Tuning an antibody Fv against a Bacteroidota calcium-binding protein

A loop phenylalanine, set just after two acidic residues, is the landmark of this site on a calcium-binding protein from Bacteroidota.

Target: MNTKDIEQRIENIIEDKSLNVNSANLKRYLDFIKANIELPHRVTGIESDFTYTEYGNKTPDGDKVFEIVGYEENIEDFSNIFAKVKCTDSNKEIFALQLFEFKSLEASSKEGQILADYSYWIEEYL

Starting Fv: VH: EVQLQQSGPELVKPGASVKISCKTSGYKLLFYDMYWVKQSLGKSLEWIGGNLFVRRKTTYKQFFKGKATLTVDKSSSTAYMELRSLTSEDSAVYYCARVSYALLYSIGFWGQGTSVTVSS VL: DIVMTQSQKFMSTSVGDRVSVTCKSSQNIGEYLAWYQQKPGQSPKALIYSASNRASGVPDHFTGSGSGTDFTLTISNVQSADLAEYFCQQGLNEPITFGGGTKLEIK

Here is the predicted structure of the unmutated complex.
């Protein structure tokens, strides 16, 4: 992907040429996500806090599908955005996981680009 | 694969300091909180404090303020705990531990432990 | 500080038995409760998080239950490999605190 185009889209969203990851810029990006991605939104992730362990005979499958159903709104206490998700194969409790670790199942969509650009921003500038 | 690799055993004299390292791999250090935990022989686990990277702060159990100093070297993906003014009561195995806010501050990954022995 | 109490310091059992390890908190901690297994000579390993969820790769004969102040780790069909010490931990408030541990001996 052309990183110049990615960074220009991020700059337009957060209105900050430095691309600094701070609470104000995270809030602007979250507001943009909420305005442009309808929930629930289907995502997958290779790595999450509860799918890794060195214990036992089973290795977690990184292909698990989640639905984003909300976001942690209290972002000034965190270094990045957390998504509230639930597993598509259960009615189990909503989990708050780091948004940058997810990929949209609609990767070529506008929603997919917004989430991919967010992941790029966090991975490169945080 | 997530790994937390701690520095080797330390045998030290009373009054000395020791600096324990915890080198991380398989994830980006600053995206997860890290606790440090003490385990004296035959005893339970005692939380020392943590580098709360996601929360942008460093915190200590009150007893360990002034005893322990927690730092990080981002370029080497290594966290450190320095213990100062060592006494025999500081003899223990010390663990670094990766923690997630999302898992209600549960520890998913533990380092292998670093044994510190303070001998008179 | 939230005090975590494991009233059973030692438990002795046989292969195939069902064992319950209890943990009580001095105040309501909701589901901010984890269980760890520590085999002799090893570091602790994640077993249960959020009171009832098995960590990835943990055998299904380990079950966590409870909420609030009373929590139980159940080991069904105990195996010789389950020889370990088991610790609970609350994650609600700093300082983070652990139970005193329960050593499981296999006859």
């Amino acid at each position: 992907m052309n990183t110049k185009d990615i960074e220009q889209r991020i700059e337009n969203i957060i209105e900050d040429k430095s691309l600094n990851v701070n609470s104000a810029n995270l809030k602007r990006y979250l507001d943009f996500i909420k305005a442009n991605i309808e929930l629930p939104h289907r995502v997958t992730g290779i790595e999450s806090d509860f799918t890794y362990t060195e214990y036992g005979n089973k290795t977690p499958d990184g292909d698990k599908v989640f639905e984003i159903v909300g976001y942690e709104e209290n972002i000034e206490d965190f270094s990045n955005i957390f998504a509230k998700v639930k597993c598509t194969d259960s009615n189990k409790e909503i989990f708050a996981l780091q948004l940058f670790e997810f990929k949209s199942l609609e990767a070529s969509s506008k929603e997919g680009q917004i989430l991919a650009d967010y992941s790029y921003w966090i991975e490169e500038y945080l | 694969e997530v790994q937390l690799q701690q520095s080797g055993p330390e045998l030290v004299k009373p009054g000395a300091s020791v600096k324990i390292s915890c080198k991380t791999s398989g994830y980006k250090l600053l995206f997860y909180d890290m606790y440090w935990v003490k385990q004296s022989l035959g005893k339970s686990l005692e939380w020392i404090g943590g580098n709360l990277f996601v929360r942008r702060k460093t915190t200590y159990k009150q007893f360990f303020k002034g005893k322990a100093t927690l730092t990080v070297d981002k370029s080497s993906s290594t966290a450190y705990m320095e213990l100062r003014s060592l006494t025999s009561e500081d003899s223990a195995v010390y663990y670094c531990a990766r923690v997630s806010y999302a898992l209600l501050y549960s520890i998913g990954f533990w380092g292998q432990g670093t044994s510190v022995t303070v001998s008179s | 500080d939230i005090v975590m109490t494991q009233s059973q310091k030692f438990m002795s059992t046989s292969v195939g038995d069902r064992v319950s390890v209890t943990c009580k908190s001095s105040q309501n901690i909701g589901e901010y409760l984890a269980w760890y297994q520590q085999k002799p000579g090893q570091s602790p390993k994640a077993l249960i998080y959020s009171a009832s969820n098995r960590a990835s790769g943990v055998p299904d004969h380990f079950t966590g239950s409870g909420s609030g102040t009373d929590f139980t780790l159940t080991i069904s069909n105990v195996q010789s490999a389950d020889l370990a010490e088991y610790f609970c931990q609350q994650g609600l408030n700093e300082p983070i605190t652990f139970g005193g541990g329960t050593k499981l001996e296999i006859k």

All structures and outcomes here are computed, and none has been confirmed by experiment. Numbering is sequential along each chain, not by an antibody scheme. Binder residues are marked VH or VL, and unmarked residues are the target's. Each round is compared with the reference, the best design so far, and its swaps carry forward only if it becomes the new reference.

Round 1. VH K28Y/F109Q replaces a CDR-H1 lysine that hydrogen-bonds to the Glu123 backbone and a CDR-H3 ring resting on Tyr52. The pair is predicted to be harmful. No reliable pose emerges, so the contacts cannot explain the loss, and neither swap can be singled out.

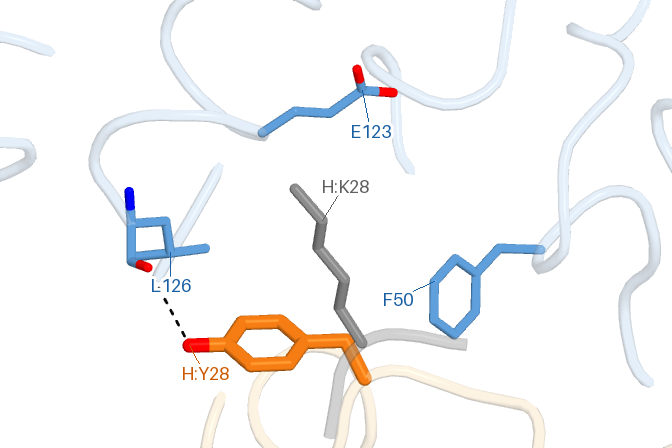
VH K28Y near Phe50, Glu123 and Leu126, with the old side chain gray, the new one orange and target residues blue. Throughout, dashed lines are the polar contacts of just the one model drawn; only those that persist from model to model count as bonds in the text.

Round 2. VH R56G removes a CDR-H2 arginine that lies against Ser79 and hydrogen-bonds to the backbone of Glu76 and Phe78. This is predicted to impair binding. The new pose is uncertain, but glycine has no side chain to offer this target loop and may also loosen CDR-H2.

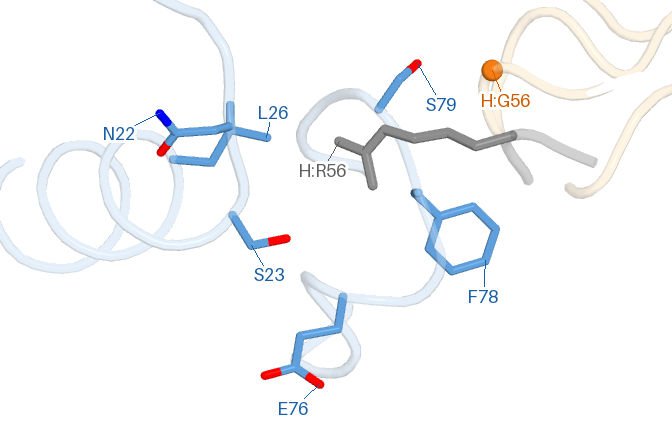
VH R56G beside Glu76, Phe78 and Ser79.

Round 3. VH Y32W/F109Y alters two aromatics: VH Tyr32 touches Asp49 and hydrogen-bonds to Glu101, while VH Phe109 meets Tyr52. The swaps are predicted to be tolerated, without a gain. In a shifted pose, VH Tyr109 still meets Tyr52 and VH Trp32 lies against Ser48 and Asp49. That packing may offset the lost Glu101 bond.

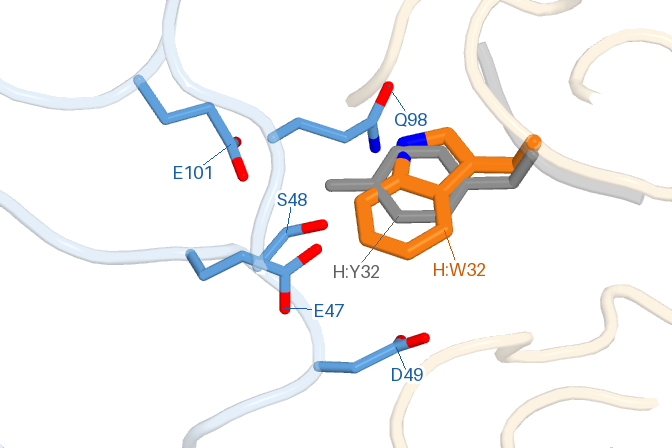
VH Y32W with Ser48, Asp49 and Glu101.

Round 4. VH R56G, which removes the arginine at Glu76, Phe78 and Ser79, now comes with VL Y49S, at a framework tyrosine touching Phe50. By the score, the variant is inferior. Its placement is unreliable, though round 2 suggests the glycine could be enough to explain the loss.

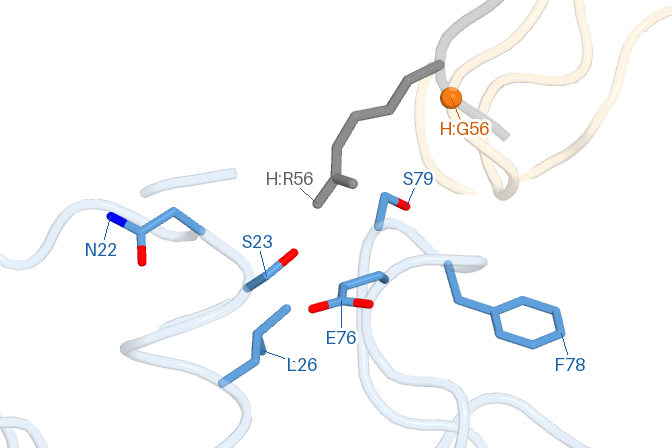
VH R56G among Ser23, Glu76, Phe78 and Ser79.

Round 5. VH Y32F/R56Y takes away the hydroxyl facing Glu101 and the arginine bonded to the Glu76 and Phe78 backbone. Together they are predicted to be harmless, and the reference stays. With no trustworthy pose, this only hints that another large side chain can stand in for VH Arg56.

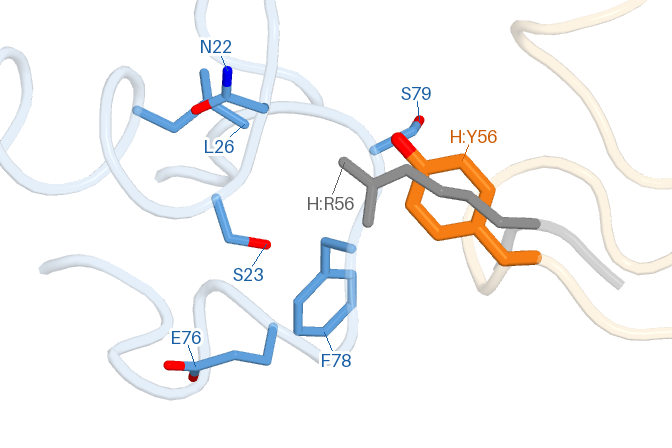
VH R56Y next to Glu76, Phe78 and Ser79.

Round 6. VL Y49S alone trims the ring that touches Phe50. It is predicted to leave binding about the same. The pose moves, the serine finds no lasting partner, and VH Leu103 also leaves Phe50. Packing there looks dispensable, which again points to the glycine in round 4.

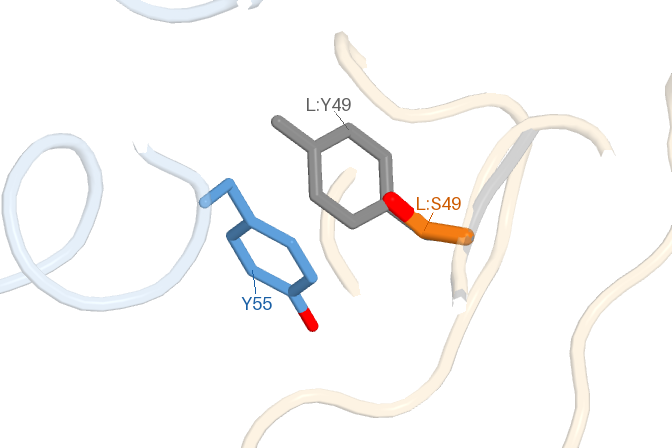
VL Y49S near Tyr55, with the old binder laid onto the new pose.

Round 7. VH Y101W enlarges the CDR-H3 ring that sits on Phe82, in a target strand. The swap is predicted to diminish binding. Tryptophan may be too bulky here, but the modelled complex is too uncertain to show it.

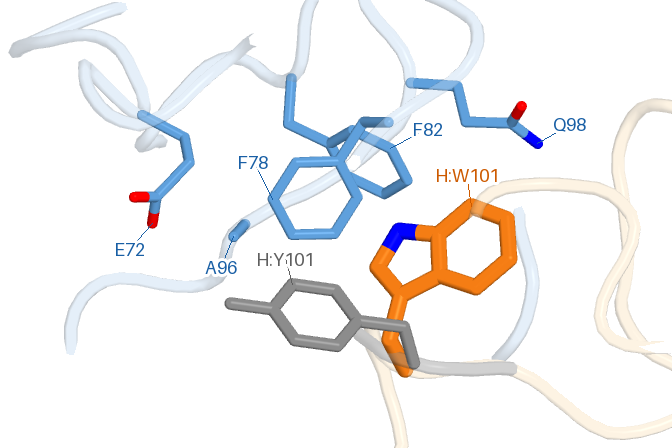
VH Y101W near Phe82 and Gln98, with the variant laid onto the earlier pose.

Round 8. VH F31Y is paired with VL Y49H, at the Phe50 contact. VH Phe31 nestles among Phe100, Ile122 and Leu126, and its backbone hydrogen-bonds to Gln98. The combination is predicted to be damaging, and it yields no dependable pose. A hydroxyl could be costly in that hydrophobic patch, although the histidine may contribute too.

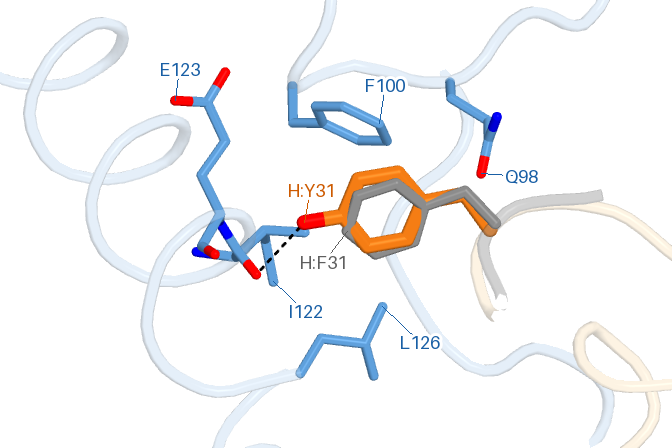
VH F31Y with Gln98, Phe100, Ile122 and Leu126.

Round 9. VH F53Y adds a hydroxyl to a CDR-H2 ring that only grazes Ser79. It is predicted to be tolerated, with no advantage. The tyrosine grazes Ser79 too. Elsewhere VL Ser56 gains contact with Phe50, while VH Tyr32 and VH Ser100 leave Asp49, changes that may cancel or simply matter little.

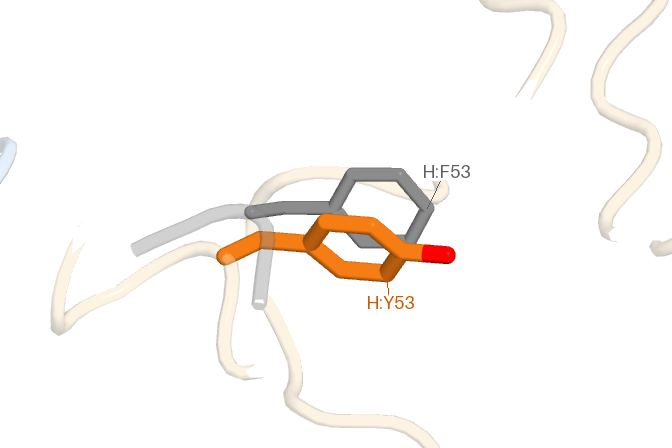
VH F53Y, with no target residue near enough to draw.

Round 10. VH L30V shortens a CDR-H1 leucine that has no consistent target contact. The swap is predicted to improve binding, and the variant becomes the reference. VH Val30 now touches Leu126, the target's last residue, although VH Tyr32 leaves Asp49. The compact, branched valine probably fits better at the edge of the hydrophobic patch.

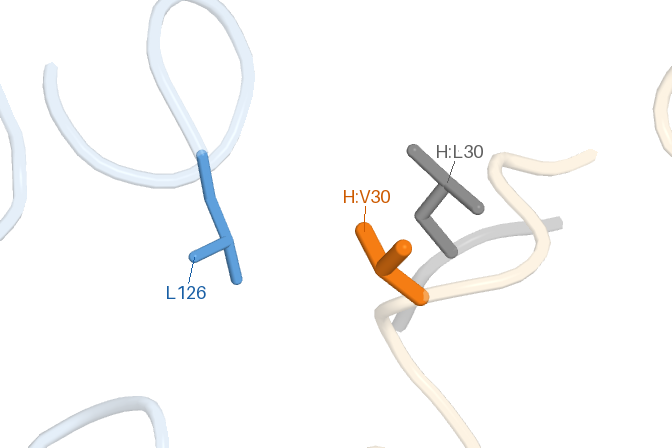
VH L30V beside Leu126.

Round 11. VH R55K keeps the positive charge of an arginine lying against Phe78. Lysine is predicted to be harmful. It merely brushes Asp77 and Phe78, the pose shifts, and VH Tyr101 loses its packing with Gln98. Charge alone seems insufficient, perhaps because arginine's flat guanidinium group covers an aromatic ring better.

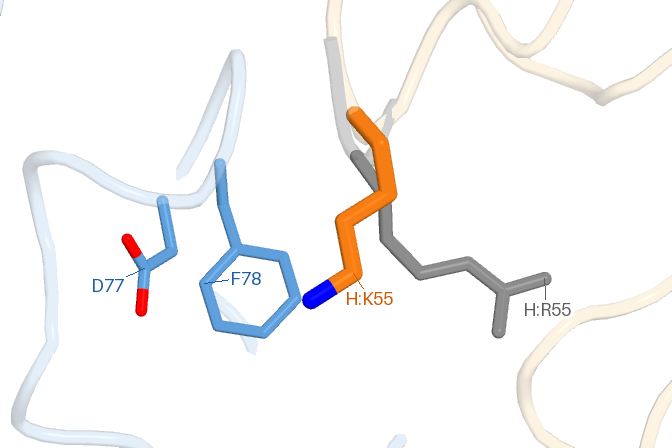
VH R55K with Asp77 and Phe78.

Round 12. VH Y101F/S106G changes CDR-H3 twice: the tyrosine contacts Phe82 and Gln98, and the serine has no regular target partner. Superior by the score, this design takes over as the reference. The pose adjusts, with VH Phe101 keeping both partners and VH Gly106 gaining none. The contacts do not explain the gain, though shedding a hydroxyl may make the ring easier to bury.

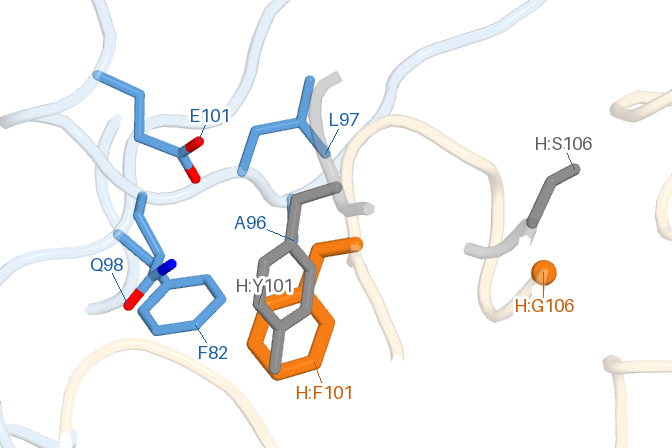
VH Y101F/S106G with Phe82, Ala96, Leu97 and Gln98.

Round 13. VH F31I comes with VL R54K. VH Phe31 currently touches Phe100, Glu123 and Leu126, whereas VL Arg54 only skims Tyr52 and Thr53. The pair is predicted to diminish binding sharply. VH Ile31 keeps Phe100, Leu126 and the backbone bond to Gln98 but loses Glu123, and VL Lys54 has no stable contact. As the pose moves, the VH Tyr32 bond to Glu101 and the VH Arg98 salt bridge to Asp49 break, apparently outweighing any relief as VL Glu31 leaves the like-charged Glu93. The missing ring is a plausible cause, but it is not tested alone.

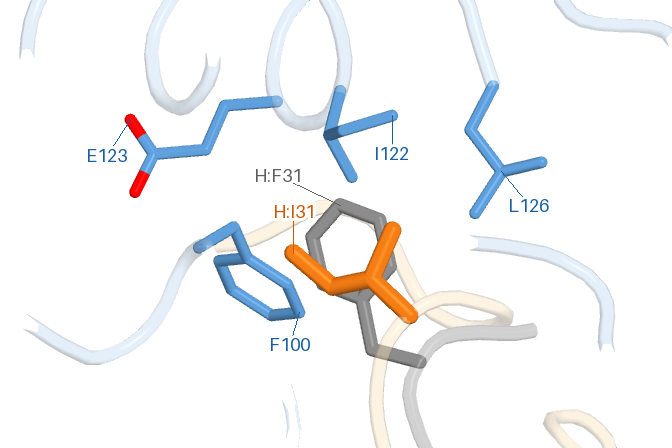
VH F31I among Phe100, Ile122, Glu123 and Leu126.

Round 14. VH R55S shortens the arginine on Phe78, and VL N53M changes a CDR-L2 residue with no lasting target contact. The result is far inferior by the score. In the altered pose, the serine just brushes Asp77 and the methionine finds no partner. Given round 11, lost packing against Phe78 is the likelier cause.

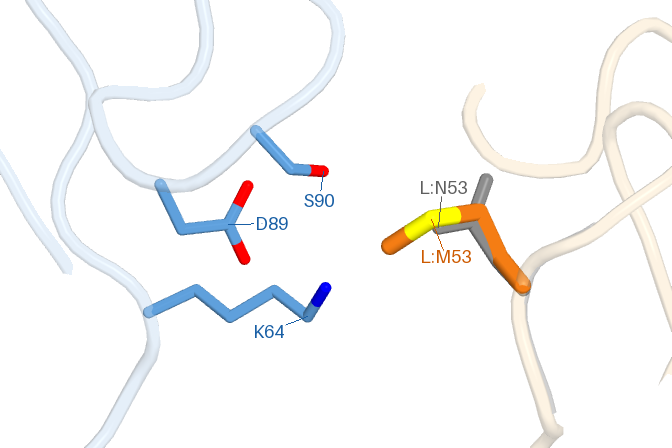
VL N53M with Lys64, Asp89 and Ser90, the old binder laid onto the new pose.

Round 15. VH F53L puts an aliphatic side chain in place of the ring grazing Ser79. It is predicted to be severely damaging. Leucine makes the same faint contact, so the interface offers no direct explanation, but the pose shifts. Since tyrosine is tolerated, an aromatic ring may be needed to brace CDR-H2.

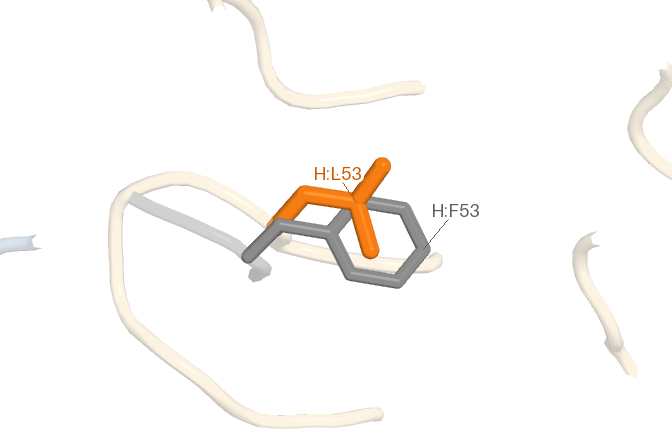
VH F53L, with no target residue within drawing range.

Round 16. VH L29I, at a position without a settled target contact, accompanies VL E31S, at a CDR-L1 glutamate close to Glu93. These swaps are predicted to boost binding, and both enter the reference. The pose shifts, and neither new residue holds on to the target. Removing repulsion between two negative charges is a reasonable explanation, though the isoleucine could also help by reshaping CDR-H1.

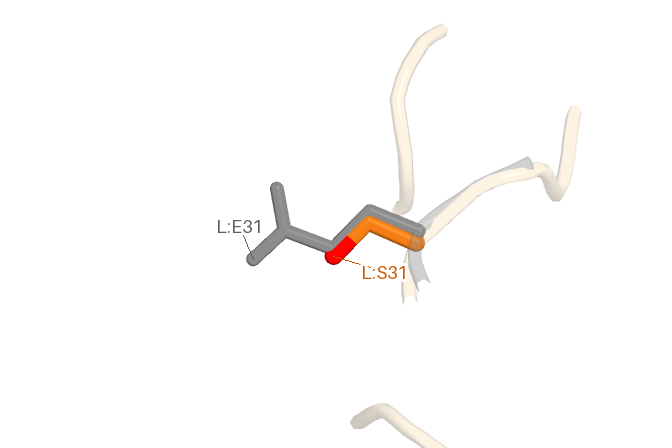
VL E31S, with the old binder laid onto the new pose and no target residue close enough to draw.

Round 17. VH F101Y restores the hydroxyl on the ring contacting Phe82 and Gln98. The reversal is predicted to impair binding. Tyrosine keeps both partners, but the pose moves and VH Arg56 stops packing against Phe78. Because VH Gly106 stays in place, this isolates a preference for phenylalanine and suggests that it contributes to the gain in round 12.

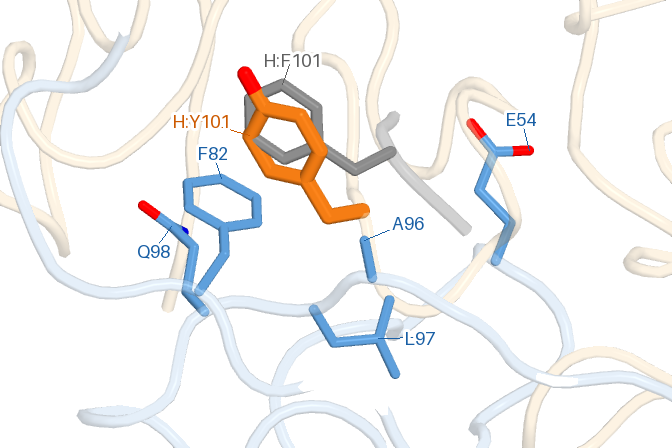
VH F101Y next to Phe82 and Gln98.

The best design is the reference from round 16, carrying VH L29I/L30V/Y101F/S106G and VL E31S. It is far superior to the start by the score, and its interface is predicted with confidence.

Final Fv: VH: EVQLQQSGPELVKPGASVKISCKTSGYKIVFYDMYWVKQSLGKSLEWIGGNLFVRRKTTYKQFFKGKATLTVDKSSSTAYMELRSLTSEDSAVYYCARVSFALLYGIGFWGQGTSVTVSS VL: DIVMTQSQKFMSTSVGDRVSVTCKSSQNIGSYLAWYQQKPGQSPKALIYSASNRASGVPDHFTGSGSGTDFTLTISNVQSADLAEYFCQQGLNEPITFGGGTKLEIK

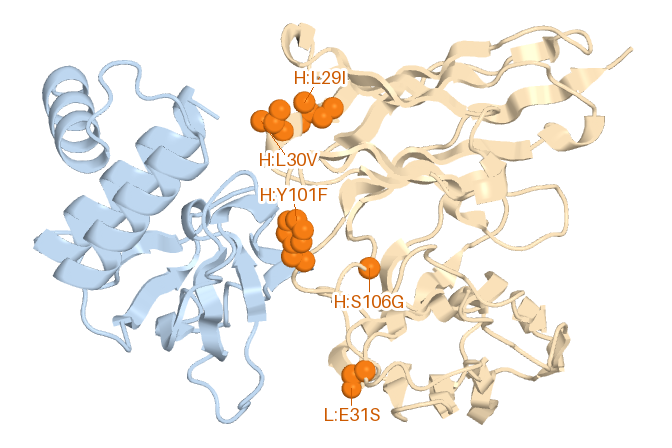
The final complex, with the target pale blue, the binder pale orange and side chains that differ from the start as orange spheres.

For this target, the predictions favor an interface carried by VH. In CDR-H1, they favor VH Phe31 against Phe100, Glu123 and Leu126, with compact VH Val30 also on Leu126. Hydrogen bonds surround this patch: VH Lys28 to the Glu123 backbone, VH Tyr32 to Glu101, and the VH Phe31 backbone to Gln98. VH position 32 appears to accept other aromatics.

In CDR-H2, the preference is for VH Arg55 on Phe78, VH Val54 touching Phe82 and pairing backbones with Ser79, and VH Arg56 bonding to Ser23 and the Glu76 backbone. VH position 53 does best with an aromatic ring despite hardly meeting the target. In CDR-H3, VH Phe101 suits Phe82 and Gln98.

The predictions argue against lysine for VH Arg55, glycine for VH Arg56, leucine for VH Phe53, and tyrosine or tryptophan for VH Phe101. On the weaker evidence of paired swaps, they also discourage serine at VH position 55, replacing VH Phe31, and leaving an acidic side chain at VL position 31 near Glu93.